Client: The target is an Immunity protein 35 domain-containing protein from Actinomycetes: MLTEDEARGLVLKELAQPAREMNLDHAISRVETVSFGWVFYWCARQDIGRPAGRRPTLGGNGPFLVDRENGRLIRTATSKPVAQQITDYERRLRHEAHARNAAAKHAVQQ

The starting binder is a nanobody: QVQLVESGGGLVQAGGSLRLSCAASGITSSLIIMAWYRQDPGKQRALVARIIPDFLISYDDSVKGRFTISRDNAKNTVHLQMNSLKPEDTAVYYCNAKDGSNGADYWGQGTQVTVSS

This is the structural model for those sequences.
Amino acid sequence: MLTEDEARGLVLKELAQPAREMNLDHAISRVETVSFGWVFYWCARQDIGRPAGRRPTLGGNGPFLVDRENGRLIRTATSKPVAQQITDYERRLRHEAHARNAAAKHAVQQ
Amino acid sequence: QVQLVESGGGLVQAGGSLRLSCAASGITSSLIIMAWYRQDPGKQRALVARIIPDFLISYDDSVKGRFTISRDNAKNTVHLQMNSLKPEDTAVYYCNAKDGSNGADYWGQGTQVTVSS
């Protein structure tokens, strides 16, 4: 399983490419723990600590989901609520676990 | 088609050194997590060292200061430098790659490390 710091590293790697293209510096602003791993919220670095009500430098940026077990990194769409996308991923994991359990008698775990 | 091929295992006396290598082919993602695991008879594979691209290295406490994970500039080969080897380090060592873009998990065939006293 990944640690939170390792998951943070994956998100920062993914954020670095858009930051160079936009000539901006991106930063993680908040981290939430969820059943499968973490939700990483991010913004322009200059927006860290920005007072409520001030216009942010970036709009329309969805957080990243990171799965602690498989390292899967998902950029959330801005067209759906984040809570729904978390629930959608949890449903996907239950489906994948069901498929694995159907095959579980062939696996050797030590 | 991702393939991982380990090399560099063998028999070495306690206090000696080995360098394990993992040649990865078919990797197209920039979100590849590379790791070395070990497996003792009758146990699950245990993490030894992990490298997150360009950023973070993690070690099991038992190998800190003795083992070093590194990735070549080409980023297709990962190494484990194993120094001050102990008989307790005897195991099969596996290279692992996880693709963060799709959650895919890849394993090499393993390489035996045997440390004699």

Where do they meet?

Consultant: Numbering runs sequentially along each chain, without an antibody scheme. The binder's CDR2 lies against the target helix carrying Glu6, Gly9, Leu10 and Lys13. CDR1 touches target Leu2 and Leu10, and the CDR3 backbone hydrogen-bonds to a target strand at Arg72 and Leu73. Every structure and binding outcome here is computed, and nothing is measured.

Client: Binder Leu56 rests on target Asp5 and Glu6, the binder's Asn102 backbone bonds to target Arg72, and binder Gly103 grazes target Asn70 and Arg72. What's p.Leu56Met/p.Asn102Asp/p.Gly103Asn likely to do to binding?

Consultant: Likely diminish it greatly. No reliable complex emerges, and the three effects cannot be separated. The starting sequence remains the working design.

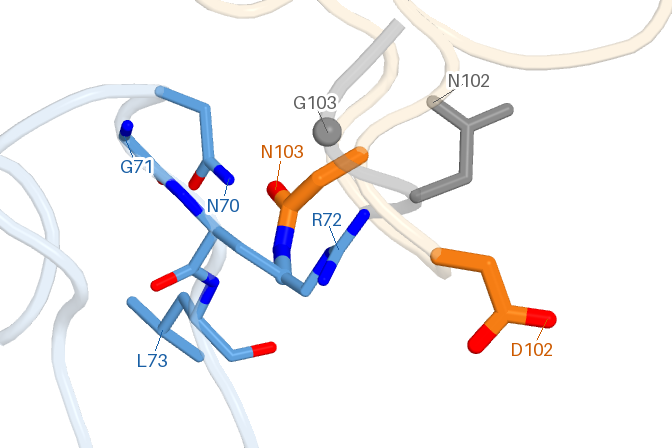
Binder p.Gly103Asn and p.Asn102Asp near target Asn70 to Leu73, with old side chains gray, new ones orange and target residues blue. Dashes in these pictures mark polar contacts in a single prediction; the text follows the consensus of the predictions, so the two can differ.

Client: Binder Ser30 brushes target Lys13, and binder Lys98 brushes target Glu69 and Asn70. Should p.Ser30Asp/p.Lys98His/p.Asn102Thr bind worse than the working design?

Consultant: Yes, far worse in the prediction. The binder's placement becomes uncertain, so no contact identifies the cause.

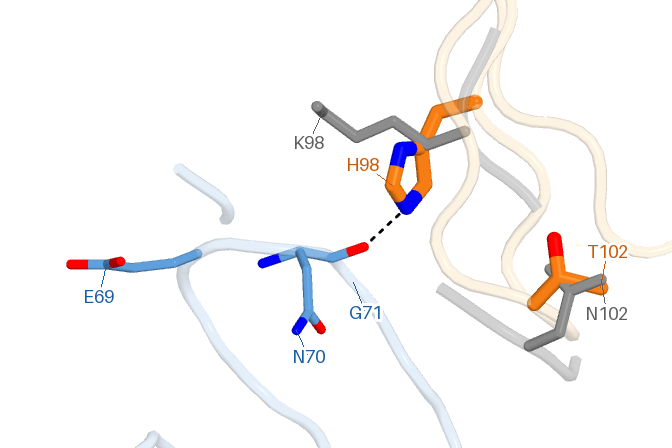
Binder p.Lys98His and p.Asn102Thr with target Glu69, Asn70 and Gly71.

Client: Binder Ile52 sits against target Glu6, Gly9 and Leu10. How would binding shift with p.Ile52Arg/p.Lys98Asn?

Consultant: It would likely weaken sharply, with no dependable docking. A long, charged arginine may fit poorly where isoleucine meets the helix, though the other substitution could contribute.

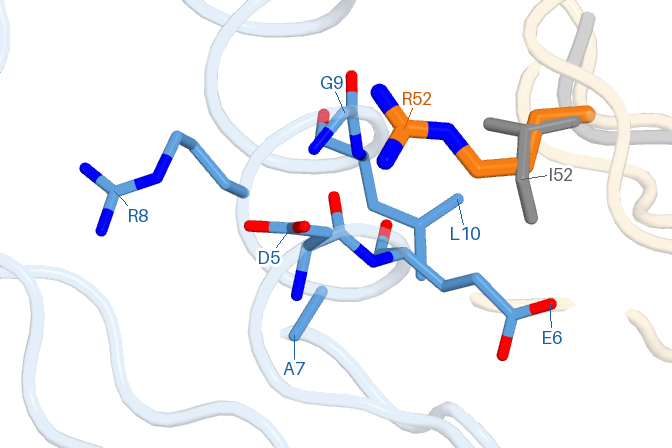
Binder p.Ile52Arg laid onto the earlier pose, beside target Asp5 to Leu10.

Client: How should p.Gly103Asn alone rank, at that light contact with target Asn70 and Arg72?

Consultant: Far below the working design in predicted binding, with no settled pose. Glycine allows unusual backbone angles and takes little room, so asparagine may strain or crowd the loop in this arrangement.

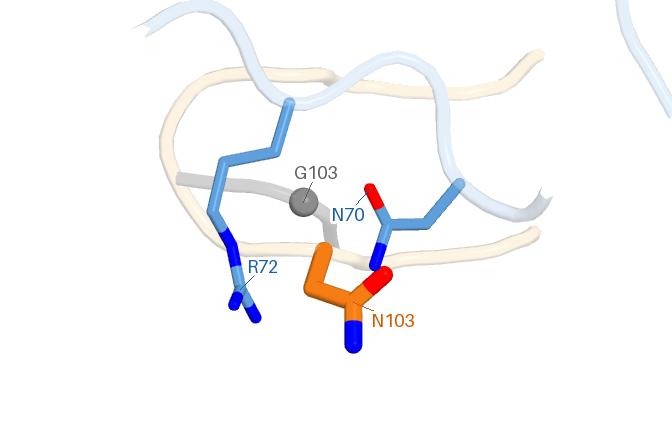
Binder p.Gly103Asn with target Asn70 and Arg72.

Client: Binder Leu31 skims target Leu10, Lys13 and Glu14, and binder Gly100 bonds backbone to backbone with target Leu73. Does p.Leu31Ile/p.Lys98Pro/p.Gly100Glu make a better or a worse binder?

Consultant: A much worse one, as modelled, and its position is unresolved. Proline's rigidity or the loss of glycine could disturb CDR3's pairing with the strand.

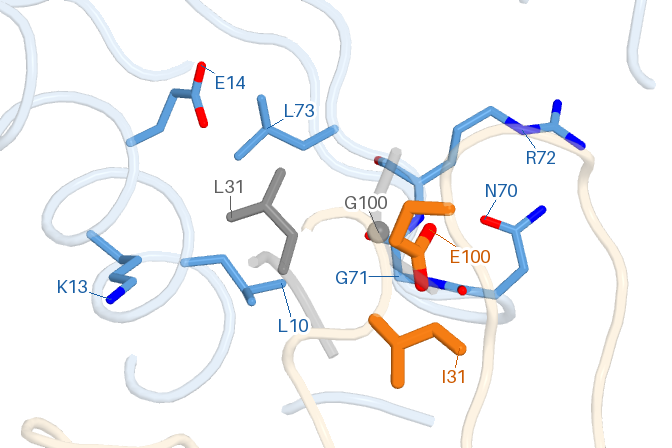
Binder p.Gly100Glu and p.Leu31Ile laid onto the earlier pose, with target Leu10, Lys13, Glu14 and Asn70 to Leu73.

Client: Binder Ile32 has no consistent partner, and binder Pro53 just reaches target Lys13. What's p.Ile32Asn/p.Pro53Val/p.Asn102Thr likely to do to binding?

Consultant: Likely diminish it. The complex is too uncertain for contacts to explain why.

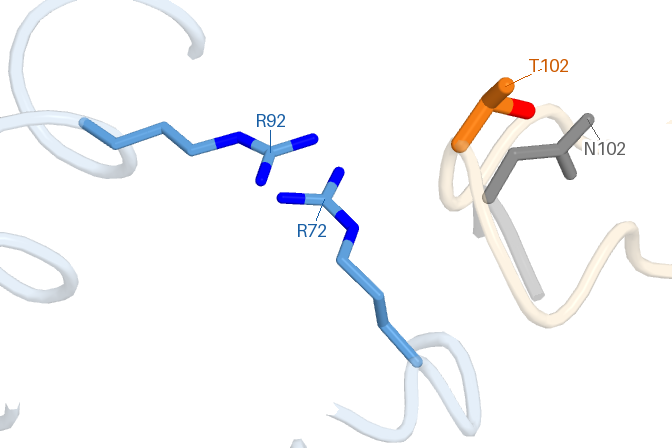
Binder p.Asn102Thr with target Arg72 and Arg92.

Client: Binder Asp54 forms a salt bridge with target Lys13. Should p.Asp54Tyr/p.Gly103Pro bind worse than the working design?

Consultant: Yes, it is expected to bind far worse, and it finds no reliable position. Tyrosine cannot supply the negative charge, and proline restricts the CDR3 backbone. Either could be responsible.

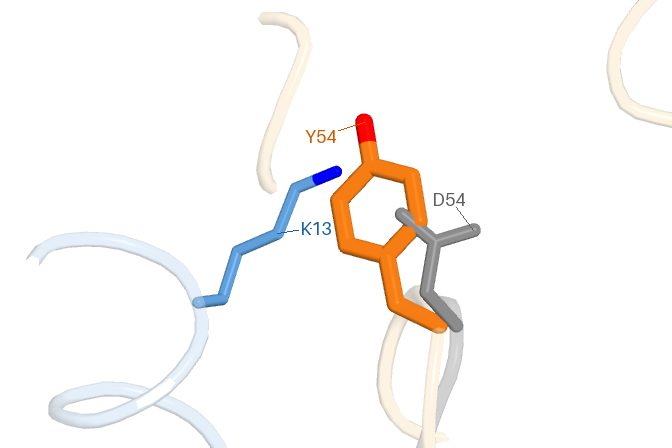
Binder p.Asp54Tyr laid onto the earlier pose, beside target Lys13.

Client: Binder Phe55 leans on target Gly9 and Leu12. How would binding shift with p.Phe55Asn/p.Lys98Ser/p.Gly100Glu?

Consultant: It would likely weaken greatly, leaving the docking in doubt. A glycine in a helix leaves a flat patch that an aromatic ring can cover, and asparagine probably covers it poorly. The CDR3 substitutions may also matter.

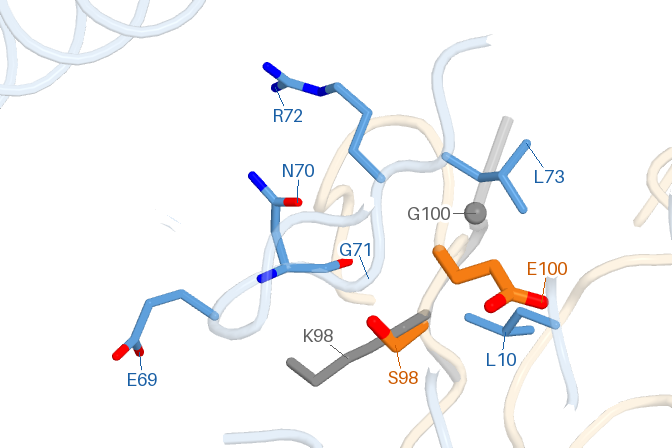
Binder p.Gly100Glu and p.Lys98Ser laid onto the earlier pose, with target Leu10 and Glu69 to Leu73.

Client: Binder Ile33 contacts target Leu2 and Leu10. Binder Arg50 bonds to the target's Met1 backbone and forms a salt bridge with its Glu6. How should p.Ile33Trp/p.Arg50Ile rank?

Consultant: Far below the working design, by prediction, with no trustworthy pose. Isoleucine cannot replace arginine's polar bonds, and tryptophan may be too bulky. The working design is still the starting sequence.

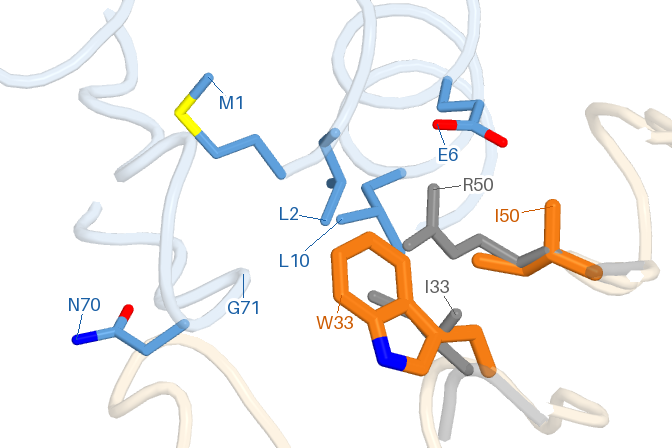
Binder p.Ile33Trp/p.Arg50Ile laid onto the earlier pose, with target Met1, Leu2, Glu6 and Leu10.

Client: Binder Pro53 grazes target Lys13, as binder Gly103 does target Asn70 and Arg72. Does p.Pro53Arg/p.Gly103Asn make a better or a worse binder?

Consultant: A far better one in the prediction, and it becomes the working design. The pose shifts. Binder Arg53 lies on target Leu10, while binder Asn103 hydrogen-bonds to target Asn70, rests on target Glu96 and bonds through its backbone to target Arg100. Binder Ile32 now meets target Gly71 and Arg72, and binder Ile33 trades target Leu2 and Leu10 for Asn70.

Since p.Gly103Asn alone is unfavorable, arginine plausibly supports a pose in which the asparagine finds polar partners. Arginine's effect alone is unknown.

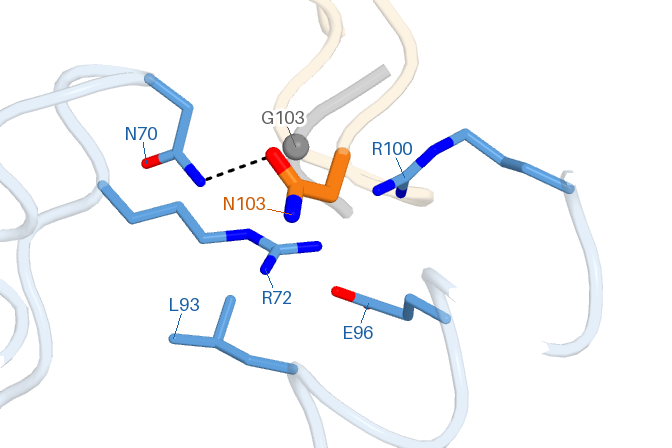
Binder p.Gly103Asn, with the old binder laid onto the new pose, near target Asn70, Arg72, Glu96 and Arg100.

Client: Binder Phe55 now covers target Leu10 and Lys13, and binder Asn102 only skims target Arg72, Glu96 and Arg100. What's p.Phe55Met/p.Asn102His likely to do to binding?

Consultant: Likely diminish it severely, with no convincing complex. Losing the ring on the helix may hurt, but histidine's share is unknown.

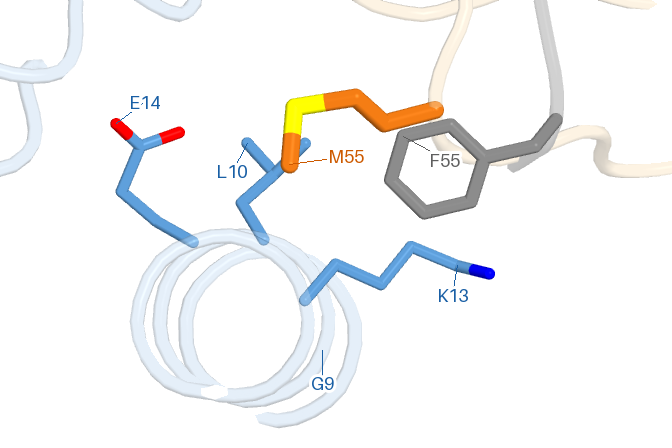
Binder p.Phe55Met with target Gly9, Leu10, Lys13 and Glu14.

Client: Binder Ile32 touches target Gly71 and Arg72, binder Leu56 lies on target Glu6, Gly9 and Leu10, and binder Asp99 has no lasting contact. Should p.Ile32Asn/p.Leu56Met/p.Asp99Ser bind worse than the working design?

Consultant: No, it is predicted to bind better, and all three carry forward. Binder Asn32 hydrogen-bonds to the target's Asn70 backbone, binder Met56 keeps leucine's partners, and binder Ser99 brushes target Asn70. Binder Arg53 gains a bond to the target's Gly71 backbone. Binder Asp54 regains its bridge to target Lys13 and binder Ile33 returns to target Leu2, though binder Ser58 loses its bond to target Glu6.

An amide may suit exposed backbone better than isoleucine does, but no single substitution can take the credit.

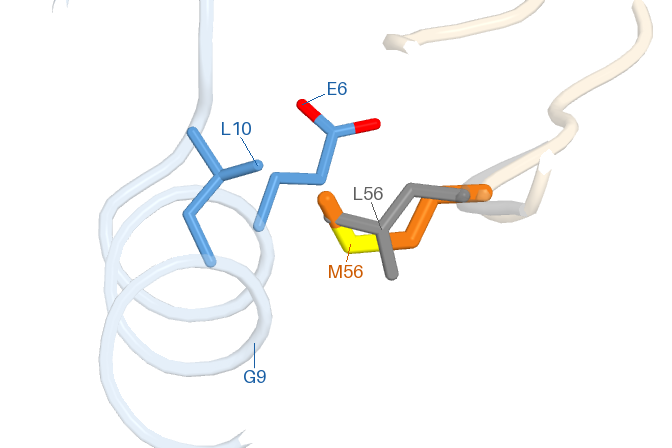
Binder p.Leu56Met with target Glu6, Gly9 and Leu10.

Client: How would binding shift with p.Asp54Gln, at that salt bridge to target Lys13?

Consultant: It would likely weaken, so aspartate stays. Glutamine holds no steady contact, and binder Arg53 comes off target Leu10. The charge probably helps seat CDR2 on the helix.

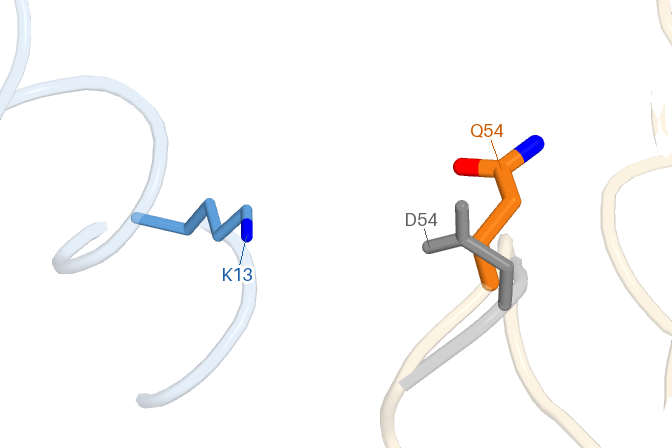
Binder p.Asp54Gln with target Lys13.

Client: How should p.Phe55Met alone rank, replacing the ring over target Leu10 and Lys13?

Consultant: Below the working design in computed binding. Methionine keeps those partners and adds target Glu14, but binder Asp54 loses its salt bridge and binder Arg53 its bond to target Gly71. The rigid ring may hold its neighbors in place better than a flexible chain can.

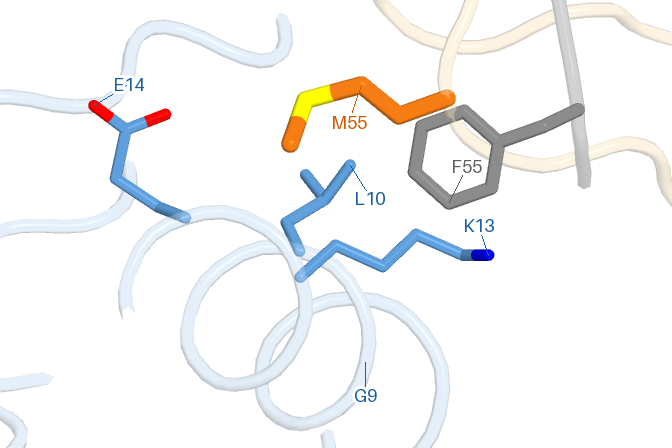
Binder p.Phe55Met beside target Gly9, Leu10, Lys13 and Glu14.

Client: Binder Asn102 still sits loosely by target Arg72, Glu96 and Arg100. Does p.Asn102Asp make a better or a worse binder?

Consultant: A better one, as modelled, so it joins the working design. Aspartate only grazes target Arg72 and Glu96, and the binder's Ser101 backbone loses a bond to target Arg72, so the contacts do not explain the gain. Longer-range attraction to the target's arginines is possible. The earlier variant with this aspartate also carries p.Gly103Asn without p.Pro53Arg, which could mask any benefit.

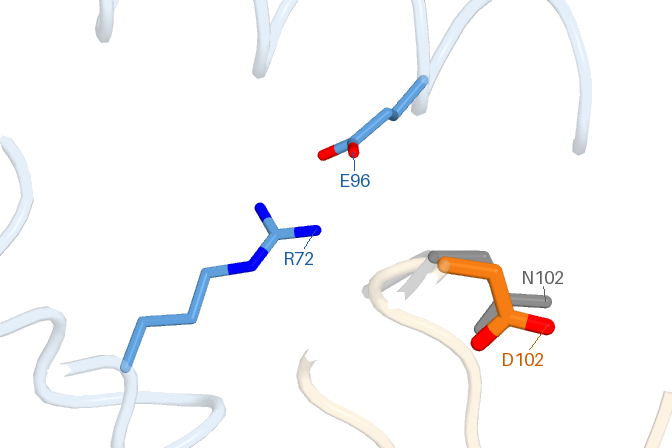
Binder p.Asn102Asp with target Arg72 and Glu96.

Client: Binder Phe55 spans target Gly9, Leu10 and Lys13. Binder Asn103 hydrogen-bonds to target Asn70 and Glu96, and through its backbone to target Arg100. What's p.Phe55Leu/p.Asn103Lys likely to do to binding?

Consultant: Likely diminish it greatly, with no clear placement. Leucine lacks the ring's broad face, and lysine's side chain cannot both donate and accept hydrogen bonds as asparagine's does. Either loss could account for it.

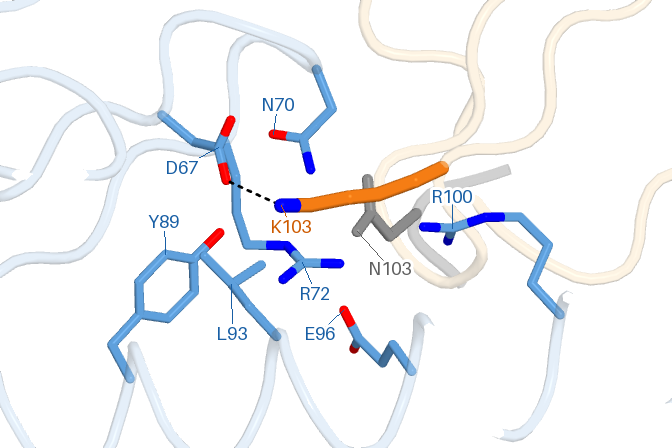
Binder p.Asn103Lys with target Asn70, Arg72, Glu96 and Arg100.

Client: Which design comes out best overall?

Consultant: The one carrying p.Ile32Asn/p.Pro53Arg/p.Leu56Met/p.Asp99Ser/p.Asn102Asp/p.Gly103Asn. It has a confidently modelled interface and is predicted to bind far better than the start. Its sequence is: QVQLVESGGGLVQAGGSLRLSCAASGITSSLNIMAWYRQDPGKQRALVARIIRDFMISYDDSVKGRFTISRDNAKNTVHLQMNSLKPEDTAVYYCNAKSGSDNADYWGQGTQVTVSS

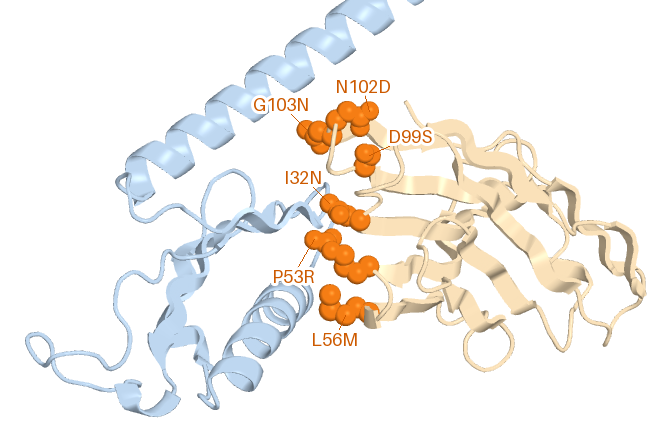
The whole final complex, with the target pale blue, the binder pale orange and side chains that differ from the start as orange spheres.

Client: What does this target want from a binder?

Consultant: The predictions favor a CDR2 that covers the target helix with hydrophobic side chains, flanked by complementary charges. Binder Ile52, Phe55 and Met56 cover the area around target Gly9 and Leu10, with the ring preferred at 55. Binder Arg50 pairs with target Glu6, and binder Asp54 with target Lys13. In CDR1, binder Ile33 fits against target Leu2 and Asn70.

Around target Asn70 to Arg72, they favor hydrogen bonding, from binder Asn32, Arg53, Asn103 and the Gly100 backbone, with an acidic residue nearby at binder position 102. Binder Asn103 also reaches the helix bearing target Glu96 and Arg100.

They argue against neutralizing binder Asp54, exchanging Phe55 for methionine, or introducing Asn103 without Arg53. Added bulk at binder position 33, lost charge at 50, added charge at 52 or 100, and proline or lysine at 103 also look unfavorable, though that evidence comes only from combined substitutions.